# Nanobody changes against a bacterial two-component transcriptional regulator, one candidate at a time

The target is a two-component transcriptional regulator from bacteria; the sequence used may be only one domain of it.

Target sequence: MLARRANPDSVQTKLSVGDLELDLLTRKVQRAGQDIDLQPREFRLLEYLMKHSGQVVTRTMLLENVWEYHFDPQTNVIDVHISRLRSKIDKNFEEPLLHTIRGAGYSLRAAD

Starting nanobody: EVQLVESGGGLVQAGGSLRLSCVASGITISNNVLAWYRQPPGNERDWVATIVESSTSYADSVKGRFTVSRDNAKNTLYLQMNSLEPEDTATYYCWDVDMEIWGQGTLVTVSS

Modelled complex:
């Protein structure tokens, strides 16, 4: 254990939402202890959603921060990637974590 | 080895047409979000077109003149460019949005 771990704010290397875990250093992702293989863009999407856990993330926020585009937010690129992410982290698990907030965007959180 | 290789560029007169190809190797692109970008001489790389499954979108400057498509059996992305203008002169790049991989580029020169 290095002294860095004595300062919790300076040793944030993992993200967790429910039983979903993401390691920022190794880029390893697990849901309920099972490895989840993500393509690079899917990992960046998940990381962004986890960093905003419990918040509504709009389509514009995703386009600008995950895809870094300066064009019309009507693209379906987000819908396709959200669908793929759901199939990997939620479809085969009892508690869904990735929620659609109708008319507003998406939120990653454990169910209440 | 994962690669995207563009071809089909060349010199064409204004009003002419070209068809660019981008062949992928080492990955299957059939489910990936793919895009074309172009870099005019002395300028930054600009978005041209995106294909997501069967849905396409285009920059305003090329709408109605350019068509993006893919052939999944050949693992190839295409850009059909019609009614070319001198302002279309650029190096054209294909980009796999999901894998974050760029091609090497193919030069298109449109003479007036």
């Amino acid at each position: 254990m290095l002294a860095r771990r004595a300062n919790p704010d300076s040793v944030q290397t993992k993200l967790s939402v429910g039983d979903l875990e993401l390691d920022l250093l190794t880029r390893k992702v697990q849901r309920a202890g099972q490895d989840i293989d993500l393509q690079p863009r899917e990992f960046r999407l998940l990381e962004y959603l986890m960093k905003h856990s419990g918040q509504v993330v709009t389509r514009t926020m995703l386009l600008e921060n995950v895809w870094e585009y300066h064009f019309d937010p009507q693209t379906n690129v987000i819908d396709v990637h959200i669908s793929r992410l759901r199939s990997k982290i939620d479809k085969n698990f009892e508690e869904p974590l990735l929620h659609t907030i109708r008319g507003a965007g998406y939120s990653l959180r454990a169910a209440d | 080895e994962v690669q995207l290789v563009e071809s089909g560029g060349g010199l064409v007169q204004a009003g002419g047409s070209l068809r660019l190809s981008c062949v992928a190797s080492g990955i299957t692109i059939s489910n990936n979000v793919l895009a074309w970008y172009r870099q005019p001489p002395g300028n930054e790389r600009d978005w041209v077109a995106t294909i997501v499954e069967s849905s396409t979108s285009y920059a305003d400057s090329v709408k109605g003149r350019f068509t993006v498509s893919r052939d999944n059996a050949k693992n190839t992305l295409y850009l059909q460019m019609n009614s070319l203008e001198p302002e279309d002169t650029a190096t054209y790049y294909c980009w796999d949005v999901d894998m974050e991989i760029w091609g090497q580029g193919t030069l298109v020169t449109v003479s007036s």

Every structure and binding effect below was computed, not measured at the bench. Numbering runs sequentially along each chain.

## N31Y with V52M

Against the parent, the starting nanobody, N to Y at position 31 plus V to M at position 52 was predicted to lose on binding. In the parent, the backbone of N31 (CDR1) hydrogen-bonded to the target's R84, while V52 (CDR2) packed against the target's N76 and V80. The candidate gave no reliable pose, so its new contacts are unknown. Methionine is longer than valine and may have fitted that spot less well, but the two changes can't be separated. The parent stayed.

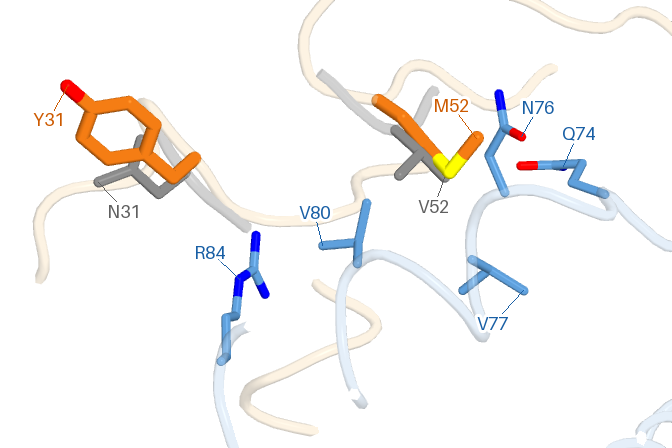
N31Y and V52M, with the old side chains in gray, the new ones in orange and target residues Q74, N76, V77, V80 and R84 in blue. In every panel, a dashed line is a polar contact in that particular model; a bond that most other predictions lack is treated as absent in the text.

## N31W with E53Y

In the candidate with N to W at position 31 and E to Y at position 53, the modelled hold on the target was about unchanged. W31 kept the backbone hydrogen bond to the target's R84, plausibly because that bond doesn't depend on the side chain. In CDR2, E53 had only grazed V80 of the target, whereas Y53 packed against it. The contacts don't explain why this extra packing brought no predicted gain. The parent was kept.

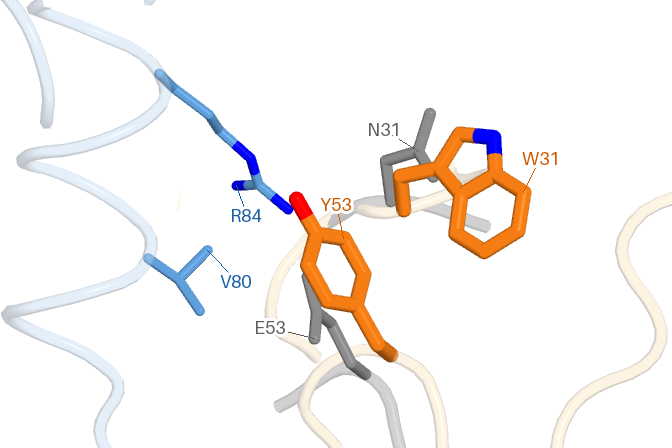
N31W and E53Y beside target residues V80 and R84.

## N32P with D98R

Once N to P at position 32 and D to R at position 98 were made, the predicted interaction was about as strong as the parent's, but in a different pose. D98 (CDR3) had bonded backbone to backbone with the target's R41, hydrogen-bonded to and packed on H81, and formed a salt bridge with R84. R98 instead used its side chain to hydrogen-bond to the backbone of the target's R102, and packed on G103 and A104. N32 (CDR1) had lightly touched Q39 and R84; P32 held no lasting contact. Arginine's positive charge probably suited the old spot, near R41 and R84, poorly. With only a tie, the parent stayed.

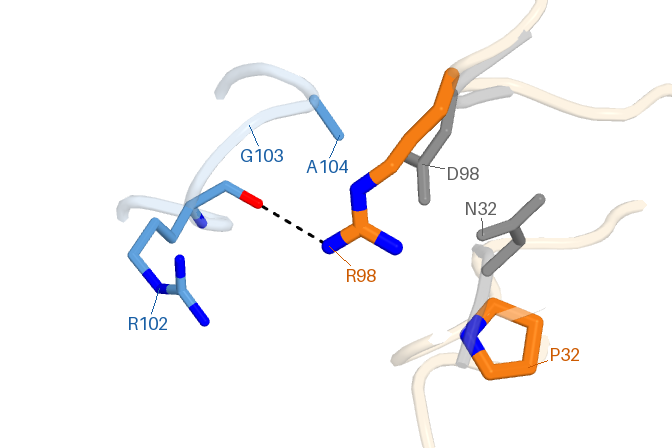
N32P and D98R near target residues R102, G103 and A104, with the old binder laid onto the new pose.

## V33P with D98Q

Introduced together, V to P at position 33 and D to Q at position 98 gave a predicted affinity that was badly compromised. V33 (CDR1) had packed on the target's H81, and D98 had its bonds to R41 and H81 and its salt bridge with R84. No trustworthy pose came back for the candidate. Glutamine is neutral, so it could not have replaced the salt bridge, which may be part of the loss; the proline may be another. The parent carried on.

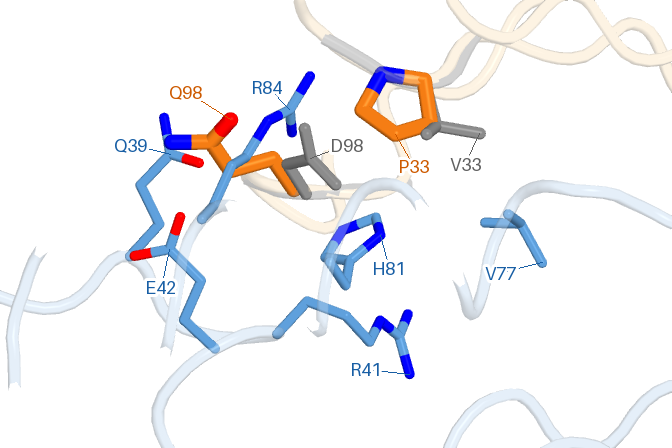
V33P and D98Q laid onto the earlier design's pose, with target residues Q39, R41, E42, V77, H81 and R84.

## N32L with E100L

For the candidate carrying N to L at position 32 and E to L at position 100, association with the target was predicted to be strongly disfavored relative to the parent. E100 (CDR3) had formed salt bridges with the target's R41 and R44 and packed on both, as well as on P40. N32 had made only light contact with Q39 and R84. The new pose was too uncertain to read, but leucine has no charge to offer two arginines, a likely contributor. The parent was unchanged.

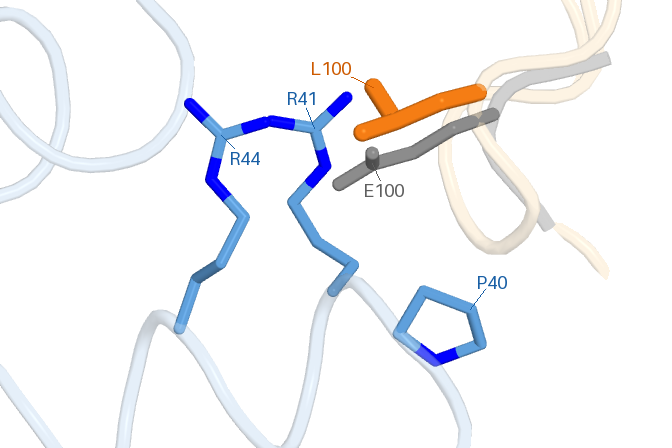
E100L laid onto the earlier design's pose, with target residues P40, R41 and R44.

## V97E with E100D

Against the parent, V to E at position 97 plus E to D at position 100 was expected to lose on binding. The backbone of V97 (CDR3) had hydrogen-bonded to the target's R41, and E100 had its paired salt bridges with R41 and R44. The model couldn't place the candidate confidently. Aspartate keeps the negative charge on a shorter side chain, so it may have reached the two arginines less well. V97E could equally have been at fault. The parent stayed.

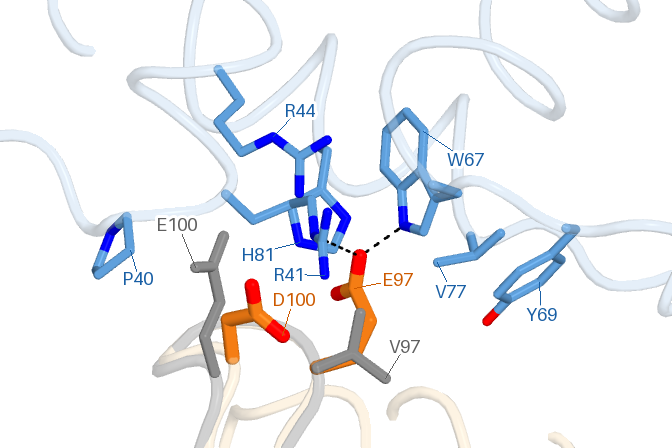
V97E and E100D among target residues P40, R41, R44, W67, Y69, V77 and H81.

## V52H with D98E

In the candidate with V to H at position 52 and D to E at position 98, the computed hold on the target was weaker. V52 had packed on the target's N76 and V80, and D98 had contacted R41, H81 and R84. The resulting pose was unreliable. Glutamate is still negative, so a missing charge at 98 can't be the explanation; the more polar histidine may have suited the surface beside V80 less well than valine. The parent remained in place.

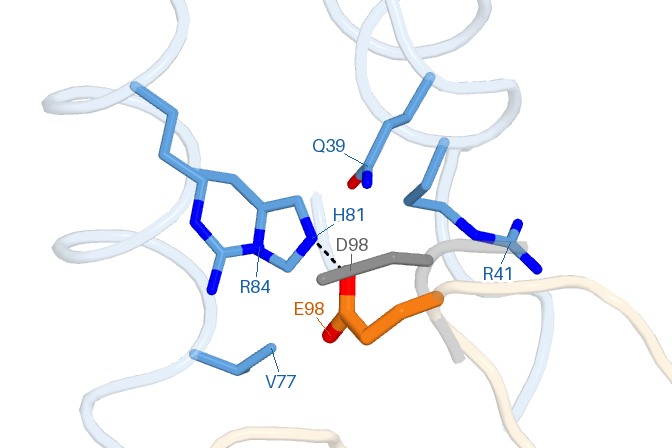
D98E with target residues Q39, R41, V77, H81 and R84.

## S55Q with E100W

Once S to Q at position 55 and E to W at position 100 were made, the predicted interaction was severely undermined. S55 (CDR2) had only brushed the target's N76, while E100 had bridged R41 and R44. The candidate's contacts couldn't be established. Tryptophan is large and uncharged, so the salt bridges could not have survived, and that probably mattered, though S55Q was there too. The parent held.

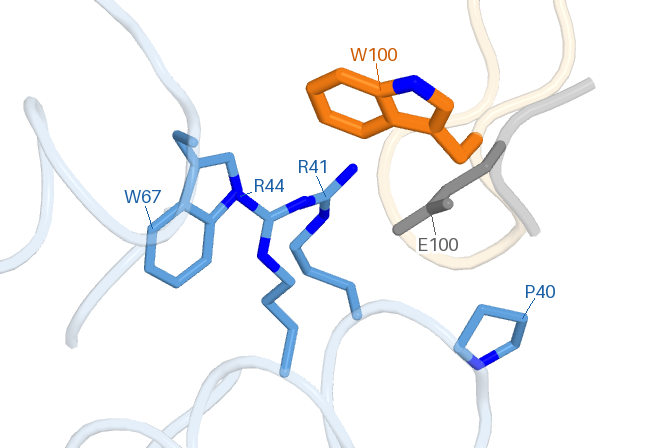
E100W with target residues P40, R41, R44 and W67.

## V33T with D98N

Introduced together, V to T at position 33 and D to N at position 98 gave a predicted affinity that was heavily compromised. In this parent, V33 had packed on the target's H81, and D98 had its salt bridge with R84 alongside its bonds to R41 and H81. No dependable pose emerged. Asparagine is close to aspartate in size but neutral, so the salt bridge would have gone; threonine is also more polar than valine. Either might have contributed. The parent was kept.

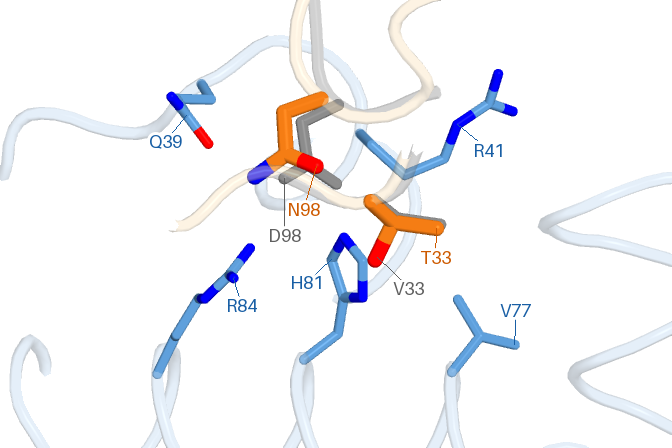
V33T and D98N laid onto the earlier design's pose, with target residues Q39, R41, V77, H81 and R84.

## N31S with N32V

For the candidate carrying N to S at position 31 and V in place of N at position 32, association was predicted to be strongly disfavored relative to the parent. N31 had contributed a backbone hydrogen bond to the target's R84, and N32 had lightly touched Q39 and R84. The new pose was not confident, and such modest starting contacts don't explain so large a drop. The parent stayed.

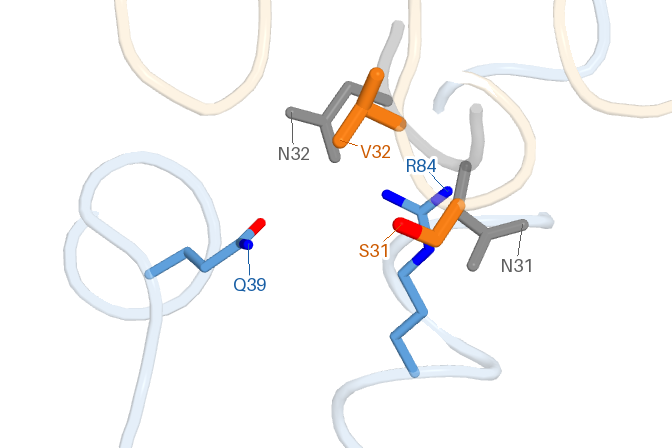
N31S and N32V beside target residues Q39 and R84.

## V33S with D98Y

Against the parent, V to S at position 33 plus D to Y at position 98 was predicted to lose on binding. The contacts at stake were V33's packing on the target's H81 and D98's network with R41, H81 and R84. Where the new side chains settled is unclear. Tyrosine is bulky and uncharged, so it could not have kept the salt bridge with R84, one plausible cause among two changes. The parent carried on.

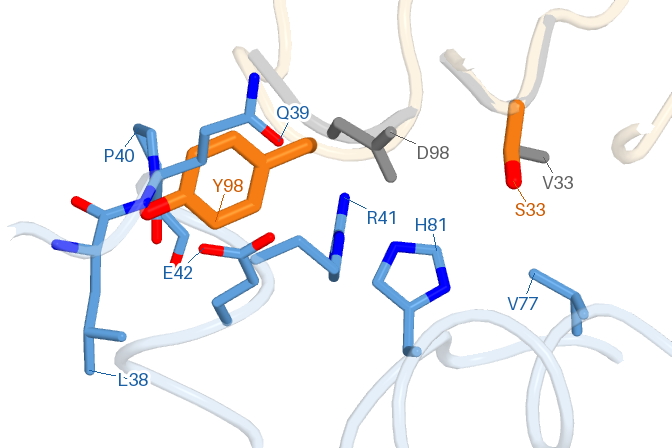
V33S and D98Y laid onto the earlier design's pose, with target residues L38, Q39, P40, R41, E42, V77 and H81.

## N32A with V52L

In the candidate with N to A at position 32 and V to L at position 52, the modelled hold on the target was much weaker. V52 had packed on the target's N76 and V80, and N32 had brushed Q39 and R84. The pose was again unreliable. Leucine is as greasy as valine but shaped differently, so shape may count at 52 as well as greasiness. N32A can't be ruled out as the cause. The parent was unchanged.

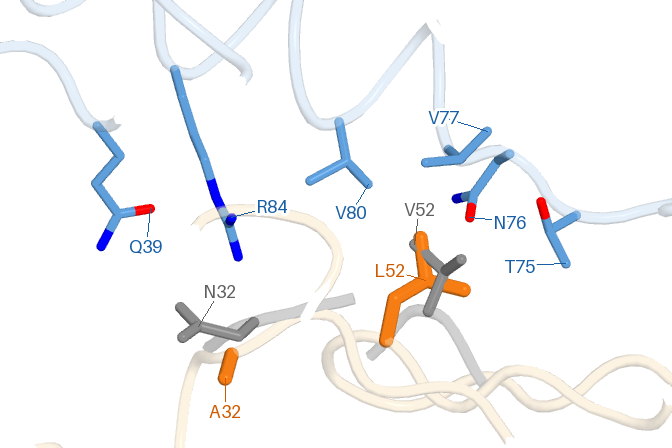
N32A and V52L among target residues Q39, T75, N76, V77, V80 and R84.

## N31D with D98Q

Once N to D at position 31 and D to Q at position 98 were made, the predicted interaction was severely undermined. N31's backbone had bonded to the target's R84, the same arginine that D98 held in a salt bridge. The candidate's own contacts couldn't be resolved. Q98 removed the charge that had paired with R84, and D31, though negative, evidently didn't make up for it in the prediction. The parent stayed.

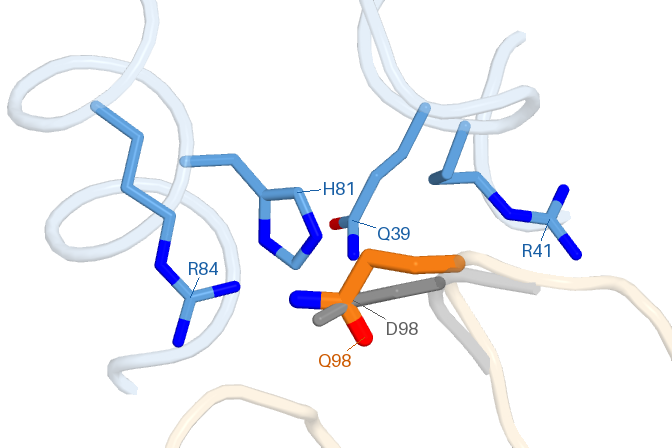
D98Q laid onto the earlier design's pose, with target residues Q39, R41, H81 and R84.

## V52I with V97D

Introduced together, V to I at position 52 and V to D at position 97 gave a predicted affinity that was greatly improved. I52 still packed on the target's N76 and V80 and added V77. D97 kept the backbone hydrogen bond to R41, and its side chain added a salt bridge with R41 and hydrogen bonds to W67 and H81. There were costs: D98 lost its hydrogen bond to H81 and now sat near the like-charged E42, and M99 no longer packed on Q39. The new charge facing R41 probably helped, but the pair can't be split. This candidate became the parent.

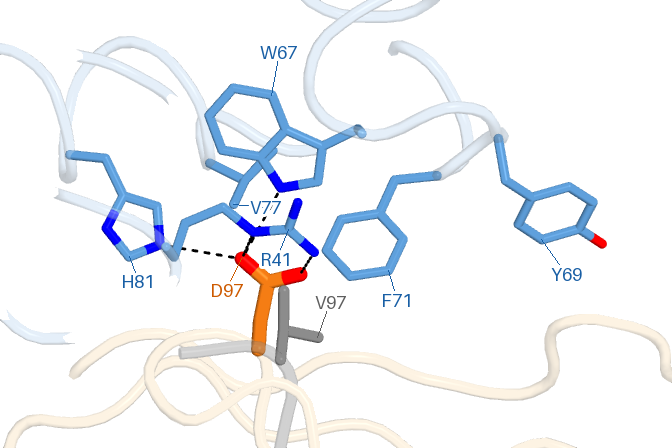
V97D with target residues R41, W67, Y69, F71, V77 and H81.

## N31D with D98N

For the candidate carrying N to D at position 31 and D to N at position 98, association was predicted to be favored over the new parent. D31 lost the backbone bond to the target's R84 and merely grazed it. N98 gave up the salt bridge with R84, but kept its backbone bond to R41 and its packing on Q39 and H81, and gained a hydrogen bond to Q39. Elsewhere, V33 now packed on F71, Y37 bonded to the backbone of H70, and M99 packed on Q39. Neutral asparagine also removed the repulsion from E42, a likely benefit that arose only in this parent. This candidate took over as the parent.

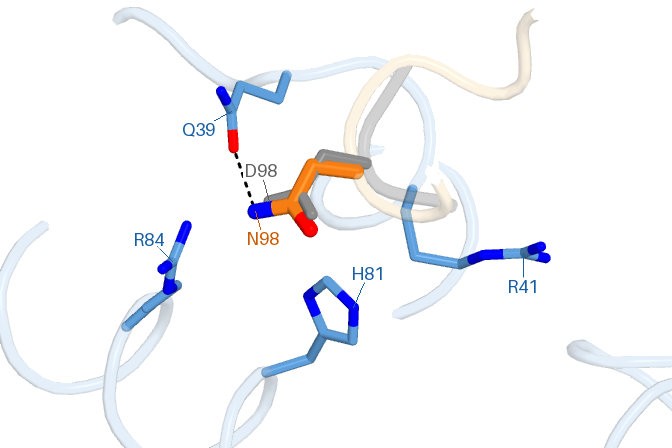
D98N with target residues Q39, R41, H81 and R84.

## T50E with D97I

Against the updated parent, T to E at position 50 plus D to I at position 97 was predicted to lose heavily on binding. T50 (CDR2) had packed on the target's F71. D97 had packed there too, besides its salt bridge with R41 and its hydrogen bonds to W67 and H81. No confident pose was obtained. Isoleucine can't form the salt bridge or those side-chain hydrogen bonds, which probably hurt, though T50E may share the blame. The parent stayed.

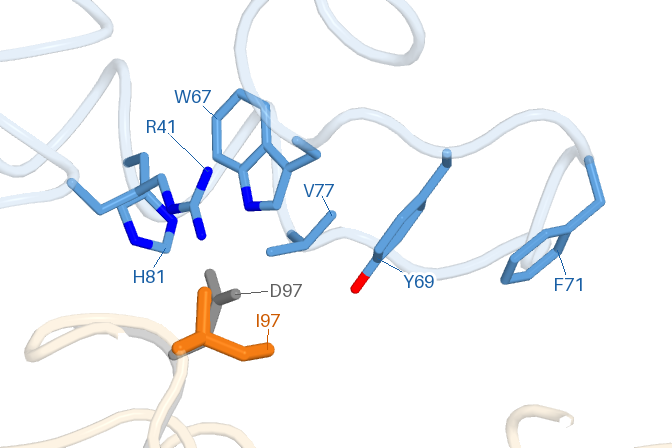
D97I with target residues R41, W67, Y69, F71, V77 and H81.

## The best design

The best candidate carried N31D, V52I, V97D and D98N, and was predicted to bind far better than the starting nanobody.

Final nanobody: EVQLVESGGGLVQAGGSLRLSCVASGITISDNVLAWYRQPPGNERDWVATIIESSTSYADSVKGRFTVSRDNAKNTLYLQMNSLEPEDTATYYCWDDNMEIWGQGTLVTVSS

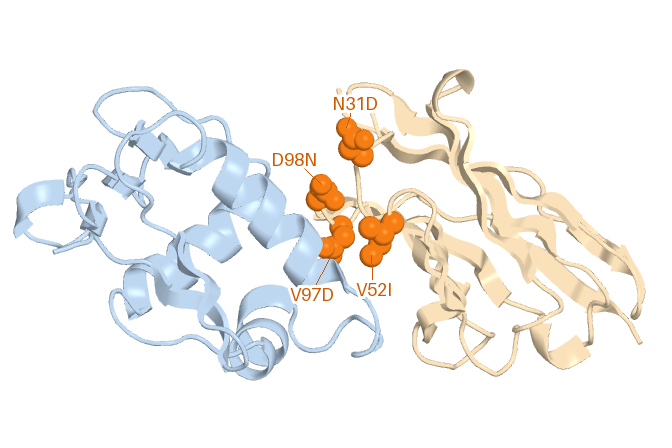
The whole final complex, with the target in pale blue, the binder in pale orange and the changed side chains as orange spheres.

## What this target wants from a binder

The predictions favor negative charge facing the target's R41 and R44. E100 bridged both, and every replacement tried there (L, D and W) came out worse, always alongside another change. At 97, aspartate looked best: it reached R41, W67 and H81, while candidates with glutamate or isoleucine lost.

Position 52 favored a compact, branched greasy side chain against N76, V77 and V80. Isoleucine came with the large gain, and candidates with M, H or L lost. V33 is best left greasy, since P, T and S all appeared in losing candidates; in the final model it packed on F71, V77, V80 and H81.

Position 98 depended on its surroundings. Asparagine lost heavily alongside V33T in the starting design, yet gained alongside N31D once D97 was present. So it is worth retesting a position after its neighbors change. Position 31 was similarly mixed, and at 32 nothing beat asparagine.

What to avoid, on these predictions, is stripping the charge from 97 or 100, or putting polar groups at 33. Because every candidate carried two changes, these are leanings rather than proven rules for single residues.